Biochemist: What is the target, and where does the antibody sit on it?

Structural biologist: It is a four helix bundle protein from the Microgenomates group. The antibody Fv covers two helical stretches and their adjoining loops. Every structure and binding effect here is a model's prediction, presumably a reasonable guess, and none is measured.

Biochemist: The target sequence is: MAEPVQKTSYKNLIVYQKAKALTTDVLSYFSEHKLPYTKEFLIRQLFRSVSSVGANIAEGYGRHYQGSLRQFFAIARGSSFESDYWLEILQEMGEFDGKIISDFINRNTELSKMLTSLMKKTDVSRQ

The starting Fv, numbered sequentially along each chain, is: VH: QVQLVQSGAEVKKPGASVKVSCKASGYTFTSRLMHWVRQAPGQGLEWMGYIFPRIGISKYNEKFKGKATMTSDTSASTAYMELSSLRSDDTAVYYCARRNDDSFQLGYWGQGTTVTVSS VL: DIVMTQSPSTLSASVGDRVTITCKASQSINRYLAWYQQKPGKAPKLLISDASKLQSGVPSRFSGSGSGTEFTLTISSLQPDDFATYFCQQRSNDYITFGQGTKLEIK

Computed backbone of the complex, before any changes:
């Protein structure tokens, strides 16, 4: 018996809401700063990875398939890990406020942990 | 029509404290950093730091750490800057400022708040 | 800390003169330099961003140039409205530093 695909709004998920808030805050903060062209790519890469966390959660819900949902939670977590890497690079540069970068790192780690928990909850058919 | 409207002039004695307000309108208050800049009489401009209202985290110029405290009230769209243990060399005009829309530079300024510290 | 040094500190000139104000950074700031105009009792007004980008509503007689450590503000033909104090300002990463100012006075 196949379990029905949930038609729950992904916008009600706490992990989605927190991912969107982090993306908004990262964009707002780094839009106040300009780096030389040779370093500019770091911010662009962070923008791509941090915004992908929430985007992949939304895509998982849109595909109407439970296996797809777990897959997109895994992809979202991968984007969160990539964001962690870029944030650590930006922190080590020492050109930004360390407290603000630490806030972003901590919130991003929370996302990774929440996604791991959601993947476990959607792993009903595994050994 | 971004506007930054600051509280009125203050006269204080040494040792007192003062809290300057900056009420923002014409944009989403929490979407931008709010900077504070001071200007002593006949002197140049000194950047004091900023607050990120959405997160509530402030960055201070090292010169003003322990002297200035920057806060905000997001429900009132208002930033505050408090100066403690006032001395005569804290006499200055204090500005709030926000970055321009199409550049990273400070394009929107409050009218300034004069703080006078005299014995 | 990046120190911004303006010269001259005071400049006397007549209407119609060409004036140049220089700003020197203690280390490279690329082109992340702005120029501000301030009249007595008023807040500073942003004139030029990114060393040379003229802000909307600023007369074309104002121009800026430079990169790295040396920058200039030029007023090609001084008008009565141009007598004011001028500040350069760097915004390298997350810290802002102003020059000490140049007072432009009527001769």
């Amino acid at each position: 018996m196949a379990e029905p695909v949930q038609k729950t709004s992904y916008k009600n998920l706490i992990v989605y809401q927190k991912a969107k808030a982090l993306t908004t805050d990262v964009l707002s903060y780094f839009s106040e700063h300009k780096l030389p062209y040779t370093k500019e790519f770091l911010i662009r890469q962070l923008f791509r990875s941090v915004s992908s966390v929430g985007a992949n959660i939304a895509e998982g819900y849109g595909r109407h398939y439970q296996g797809s949902l777990r897959q997109f939670f895994a992809i979202a977590r991968g984007s969160s890990f990539e964001s962690d890497y870029w944030l650590e690079i930006l922190q080590e540069m020492g050109e930004f406020d360390g407290k603000i970068i630490s806030d972003f790192i901590n919130r991003n780690t929370e996302l990774s942990k929440m996604l791991t928990s959601l993947m476990k909850k959607t792993d009903v058919s595994r050994q | 029509q971004v506007q930054l409207v600051q509280s009125g002039a203050e006269v204080k004695k040494p040792g007192a404290s003062v809290k300057v307000s900056c009420k923002a309108s014409g944009y989403t208050f929490t979407s931008r950093l709010m900077h504070w800049v001071r200007q002593a009489p006949g002197q140049g401009l000194e950047w004091m730091g900023y607050i990120f209202p959405r997160i509530g985290i402030s960055k201070y110029n090292e010169k003003f750490k322990g002297k200035a405290t920057m806060t905000s009230d997001t429900s009132a769209s208002t930033a505050y800057m408090e100066l403690s243990s006032l001395r005569s060399d804290d006499t200055a005009v204090y500005y709030c400022a926000r970055r321009n829309d199409d550049s990273f530079q400070l394009g929107y300024w409050g009218q300034g708040t004069t703080v006078t510290v005299s014995s | 800390d990046i120190v911004m040094t303006q010269s001259p500190s005071t400049l006397s000139a007549s209407v119609g003169d060409r004036v140049t104000i220089t700003c020197k950074a203690s280390q490279s700031i690329n082109r992340y330099l702005a120029w501000y105009q301030q009249k007595p009792g008023k807040a500073p007004k942003l004139l030029i961003s990114d060393a040379s980008k003229l802000q909307s509503g600023v007369p074309s007689r104002f121009s800026g140039s430079g990169s790295g450590t040396e920058f200039t503000l030029t007023i090609s033909s001084l008008q009565p409205d141009d007598f004011a104090t001028y500040f350069c300002q760097q915004r390298s990463n997350d810290y802002i530093t102003f020059g000490q100012g140049t007072k432009l006075e009527i001769k």

With that as the template, what does heavy arginine 54 to tyrosine do?

Structural biologist: The arginine lies against target Asp25 and forms a salt bridge with it. Predicted affinity falls sharply. The mutant has no reliable pose, so I can only infer that a bulky, neutral ring is a poor partner for that carboxylate.

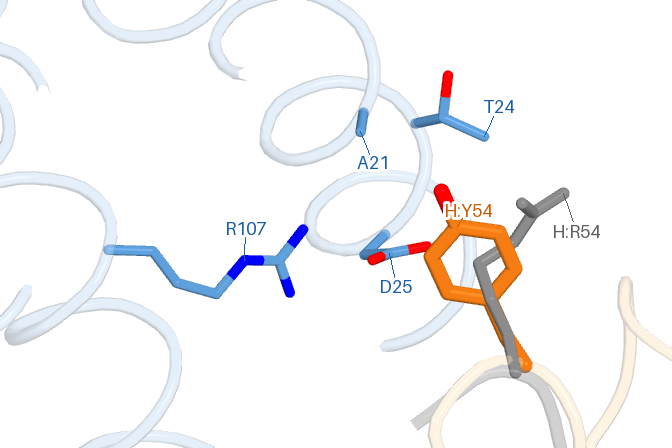
Heavy arginine 54 (gray) to tyrosine (orange), overlaid on the template's pose, with target Ala21, Thr24, Asp25 and Arg107 in blue. Only one of the repeated predictions is pictured each time, with dashes for its possible hydrogen bonds; the text follows the consensus of the predictions, so the two can differ.

Biochemist: And heavy arginine 99 to glutamate?

Structural biologist: This arginine hydrogen bonds to the backbone of target Ser31 and touches Glu32. There is a large predicted loss. No convincing placement emerges, plausibly because the new negative charge repels target Glu32.

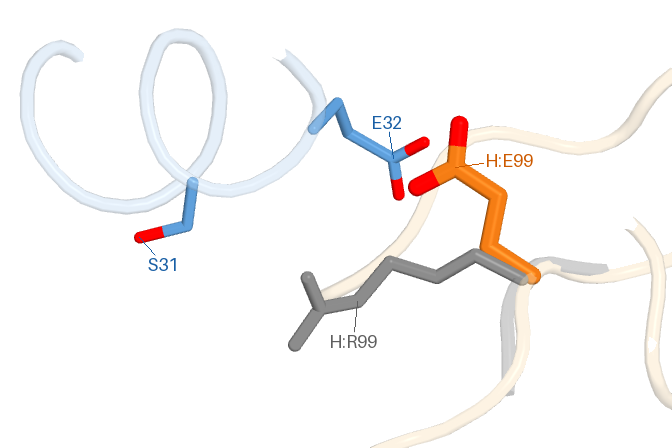
Heavy arginine 99 to glutamate, overlaid on the template's pose, with target Ser31 and Glu32.

Biochemist: What about light isoleucine 29 to valine?

Structural biologist: The isoleucine has no consistent contact with the target. Predicted binding is essentially unchanged, and valine makes no lasting contact either, so the template stays.

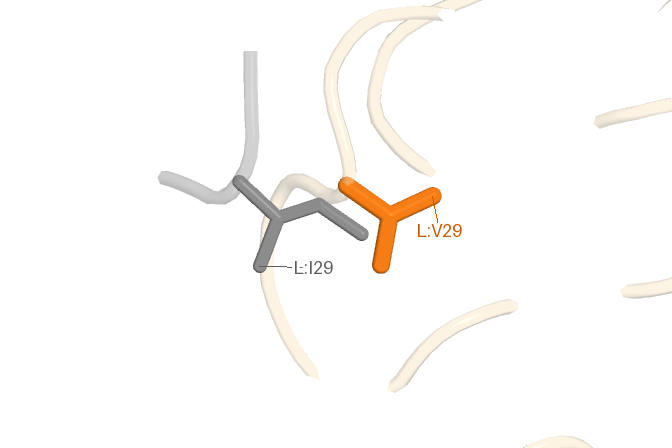
Light isoleucine 29 to valine, with no target residue near enough to draw.

Biochemist: Heavy phenylalanine 52 to tyrosine?

Structural biologist: The ring rests against target Asp25, Ser28, Tyr29 and Ile100. The substitution is predicted to impair binding severely. The mutant's pose is uncertain, but the added hydroxyl may not fit this partly hydrophobic patch.

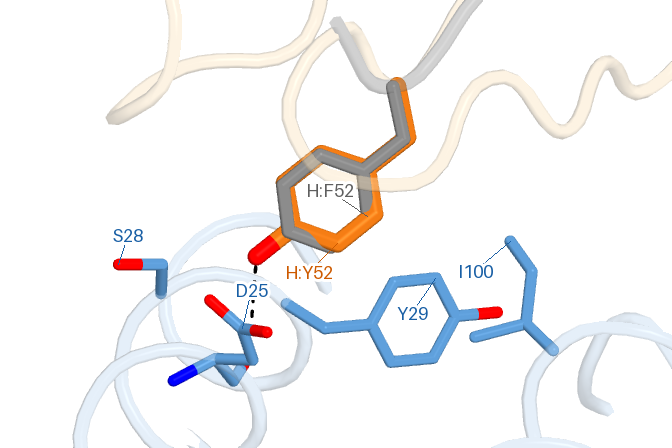
Heavy phenylalanine 52 to tyrosine, with target Asp25, Ser28, Tyr29 and Ile100.

Biochemist: How about heavy phenylalanine 104 to histidine, together with light leucine 33 to phenylalanine?

Structural biologist: Heavy Phe104 lies along target Ser31 through Lys34, while light Leu33 has no regular target partner. Predicted affinity holds level, and neither substitution is kept. The histidine hydrogen bonds to the backbone of target Ser31 and His33, and light Phe33 stays uninvolved. Salt bridges link heavy Arg99 to target Glu32 and light Arg31 to target Glu95, but light Tyr32 loses its bond to target Leu35. The changes may offset one another.

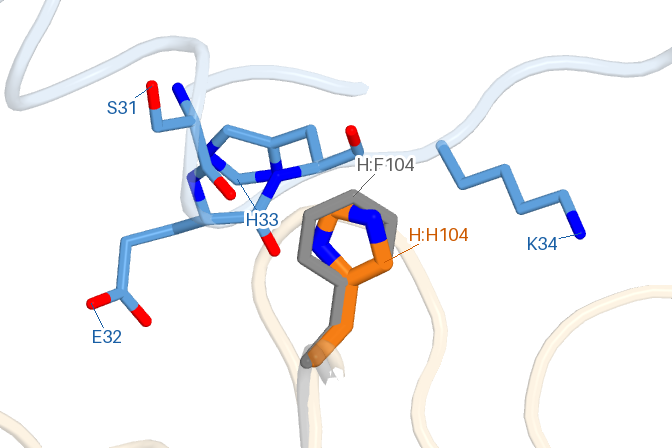
Heavy phenylalanine 104 to histidine, with target Ser31, Glu32, His33 and Lys34.

Biochemist: What happens with light tyrosine 32 to phenylalanine?

Structural biologist: The tyrosine leans on target Lys34 and hydrogen bonds to the backbone of Leu35. Removing its hydroxyl is predicted to improve binding, and this mutant becomes the template. The ring now touches target Lys34, Leu35 and Pro36, and heavy Leu33 gains a backbone hydrogen bond to target Glu32. Broader packing on the loop may outweigh the lost bond.

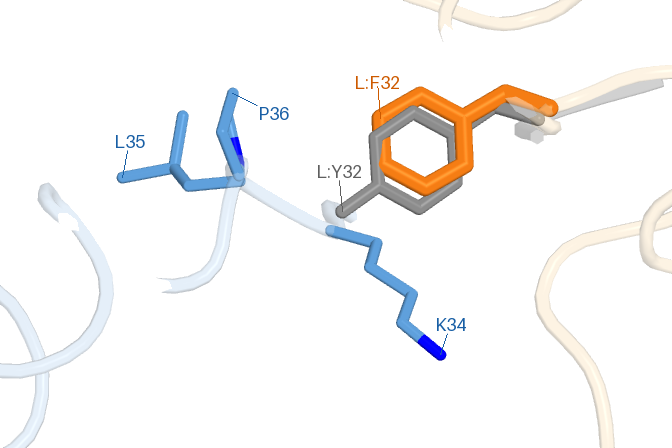
Light tyrosine 32 to phenylalanine, with target Lys34, Leu35 and Pro36.

Biochemist: And light phenylalanine 32 to histidine?

Structural biologist: Starting from that ring's contacts with target Lys34, Leu35 and Pro36, the modelled interaction gets weaker. Histidine reaches only Lys34, and heavy Tyr50 loses a hydrogen bond to target Tyr29. A smaller, more polar ring probably suits the loop less well.

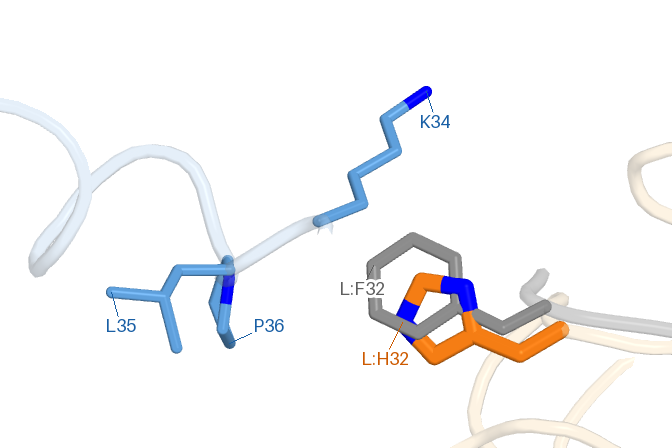
Light phenylalanine 32 to histidine, with target Lys34, Leu35 and Pro36.

Biochemist: What about heavy phenylalanine 52 to proline with heavy serine 58 to alanine?

Structural biologist: The phenylalanine covers target Asp25, Ser28, Tyr29 and Ile100, and the serine makes a backbone hydrogen bond to target Lys99. The pair brings a predicted gain and enters the template. Proline touches only target Ile100, and alanine has no persistent contact. However, heavy Leu33 now meets target Tyr29, heavy His35 hydrogen bonds to target Glu32, and heavy Arg54 bonds to the backbone of target Ala21. The antibody may settle differently, though neither substitution can be credited alone.

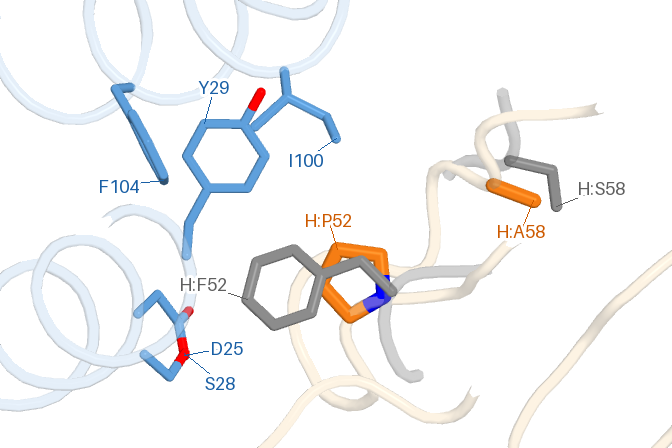
Heavy phenylalanine 52 to proline and serine 58 to alanine, with target Asp25, Ser28, Tyr29, Ile100 and Phe104.

Biochemist: How does light isoleucine 29 to valine fare on this template?

Structural biologist: The isoleucine still lacks a stable target contact. Again there is no appreciable predicted change, valine adds no contact, and isoleucine remains.

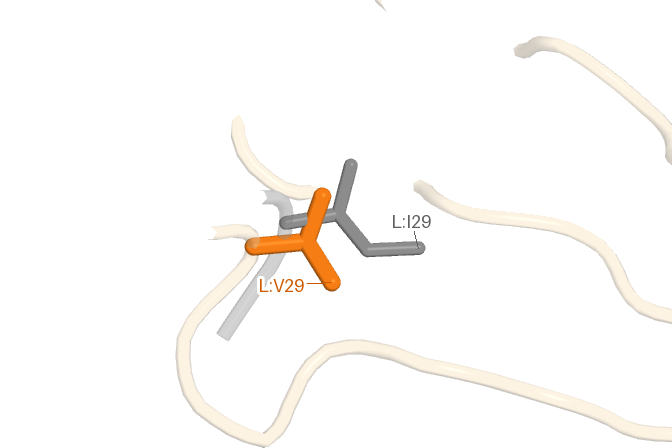
Light isoleucine 29 to valine, with no target residue within drawing range.

Biochemist: Heavy arginine 32 to lysine?

Structural biologist: The arginine only grazes target Ser28 and Glu32. Predicted affinity stays about the same, as does the template. Lysine brushes target Ser28, and heavy Arg99 gains a salt bridge to target Glu32. A swap that preserves charge at the rim probably matters little.

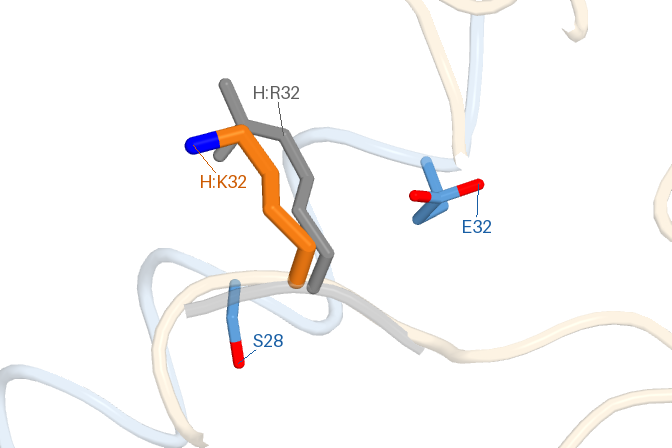
Heavy arginine 32 to lysine, with target Ser28 and Glu32.

Biochemist: What does heavy arginine 54 to tyrosine do in this setting?

Structural biologist: Here the arginine hydrogen bonds to target Thr24 and the Ala21 backbone, besides pairing with Asp25. The substitution is predicted to diminish binding. Tyrosine lies against target Asp25, Ser28 and Tyr29 and bonds to the Tyr29 backbone, while heavy His35 loses its bond to target Glu32. The ring's new contacts apparently fail to replace a polar link to target Asp25.

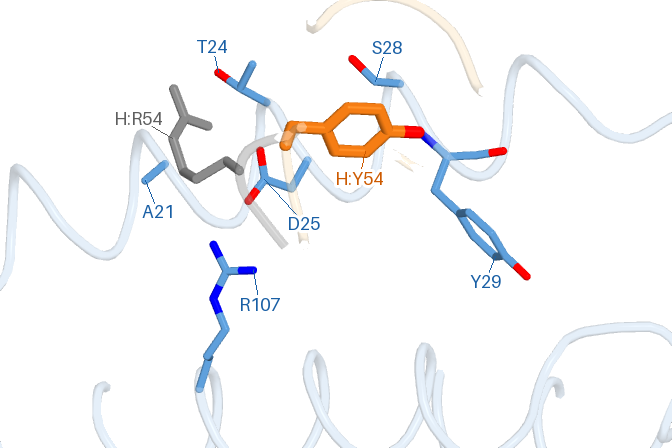
Heavy arginine 54 to tyrosine, with target Ala21, Thr24, Asp25, Ser28, Tyr29 and Arg107.

Biochemist: And heavy isoleucine 57 to threonine?

Structural biologist: The isoleucine nestles against target Lys99, Ile100 and Asp103. The modelled interaction gets much weaker. Threonine keeps Lys99 and Ile100 but misses Asp103, and both heavy Phe104 and light Arg91 lose packing against target Glu32. This helix seems to need the larger, nonpolar side chain.

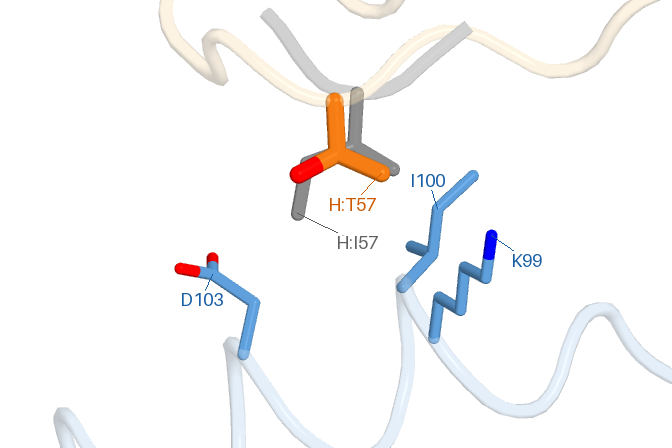
Heavy isoleucine 57 to threonine, with target Lys99, Ile100 and Asp103.

Biochemist: What about light phenylalanine 32 to tyrosine?

Structural biologist: In this template the phenylalanine touches only target Lys34. Predicted binding is comparable, so phenylalanine stays. Tyrosine makes the same contact, suggesting that the earlier advantage depends on how the ring meets the loop.

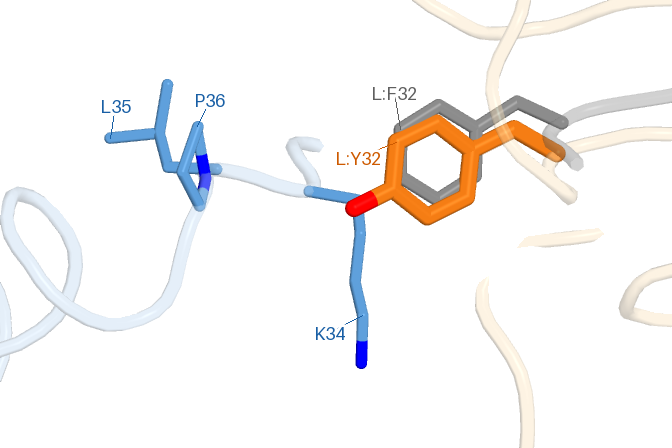
Light phenylalanine 32 to tyrosine, with target Lys34, Leu35 and Pro36.

Biochemist: Heavy arginine 54 to serine?

Structural biologist: The arginine engages target Ala21, Thr24 and Asp25. Predicted affinity hardly moves, and arginine is retained. Serine hydrogen bonds to target Asp25, so a small polar partner may suffice there. Heavy Lys59 also gains a salt bridge to target Asp97, but it does so with tyrosine too, so that alone cannot explain the difference.

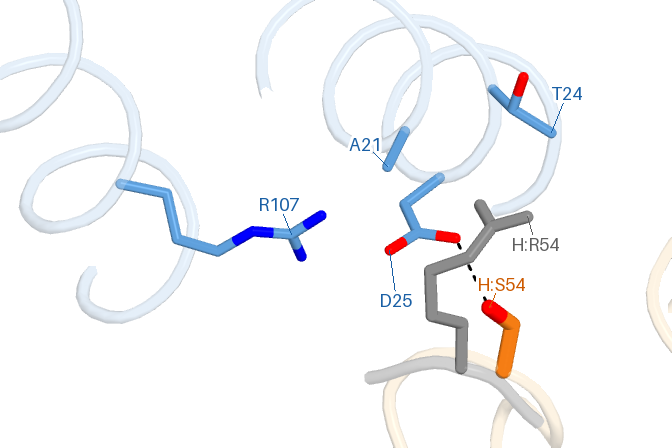
Heavy arginine 54 to serine, with target Ala21, Thr24, Asp25 and Arg107.

Biochemist: And heavy phenylalanine 104 to asparagine?

Structural biologist: The ring now sits against target Glu32 and Lys34. This substitution is predicted to boost binding and joins the template. Asparagine keeps those contacts and adds a hydrogen bond to the Glu32 backbone, while heavy Arg99 trades its bond to target Ser31 for a salt bridge with Glu32. A compact amide may suit this backbone, although the histidine mutant makes similar bonds without a predicted gain, so contacts are only a partial explanation.

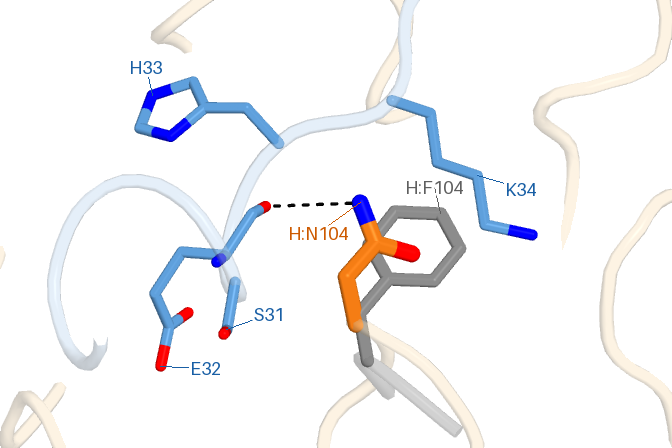
Heavy phenylalanine 104 to asparagine, with target Ser31, Glu32, His33 and Lys34.

Biochemist: Which design comes out best overall?

Structural biologist: That one, with a large predicted gain over the start. It carries light Phe32 and heavy Pro52, Ala58 and Asn104.

Its sequence is: VH: QVQLVQSGAEVKKPGASVKVSCKASGYTFTSRLMHWVRQAPGQGLEWMGYIPPRIGIAKYNEKFKGKATMTSDTSASTAYMELSSLRSDDTAVYYCARRNDDSNQLGYWGQGTTVTVSS VL: DIVMTQSPSTLSASVGDRVTITCKASQSINRFLAWYQQKPGKAPKLLISDASKLQSGVPSRFSGSGSGTEFTLTISSLQPDDFATYFCQQRSNDYITFGQGTKLEIK

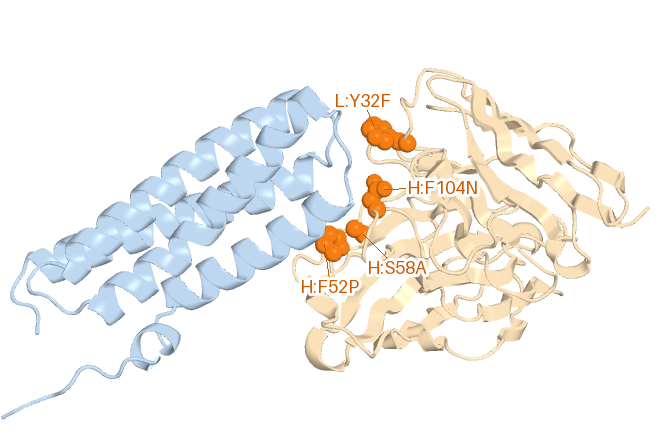
The final complex, with the target pale blue, the antibody pale orange and side chains that differ from the start as orange spheres.

Biochemist: So what does this target want from a binder?

Structural biologist: The predictions favor positive and polar groups around target Glu32, supplied by heavy Arg99, His35 and Asn104 and light Arg91. They favor nonpolar packing near target Ile100, from heavy Ile57 and from heavy Pro52, which is tested only alongside Ala58. Target Asp25 accepts arginine or serine at heavy 54. Target Lys34 suits phenylalanine at light 32, with tyrosine comparable in the later setting.

They argue against glutamate at heavy 99, tyrosine at heavy 52 or 54, threonine at heavy 57 and histidine at light 32. Conservative substitutions at light 29 and heavy 32, which scarcely engage the target, offer no predicted benefit.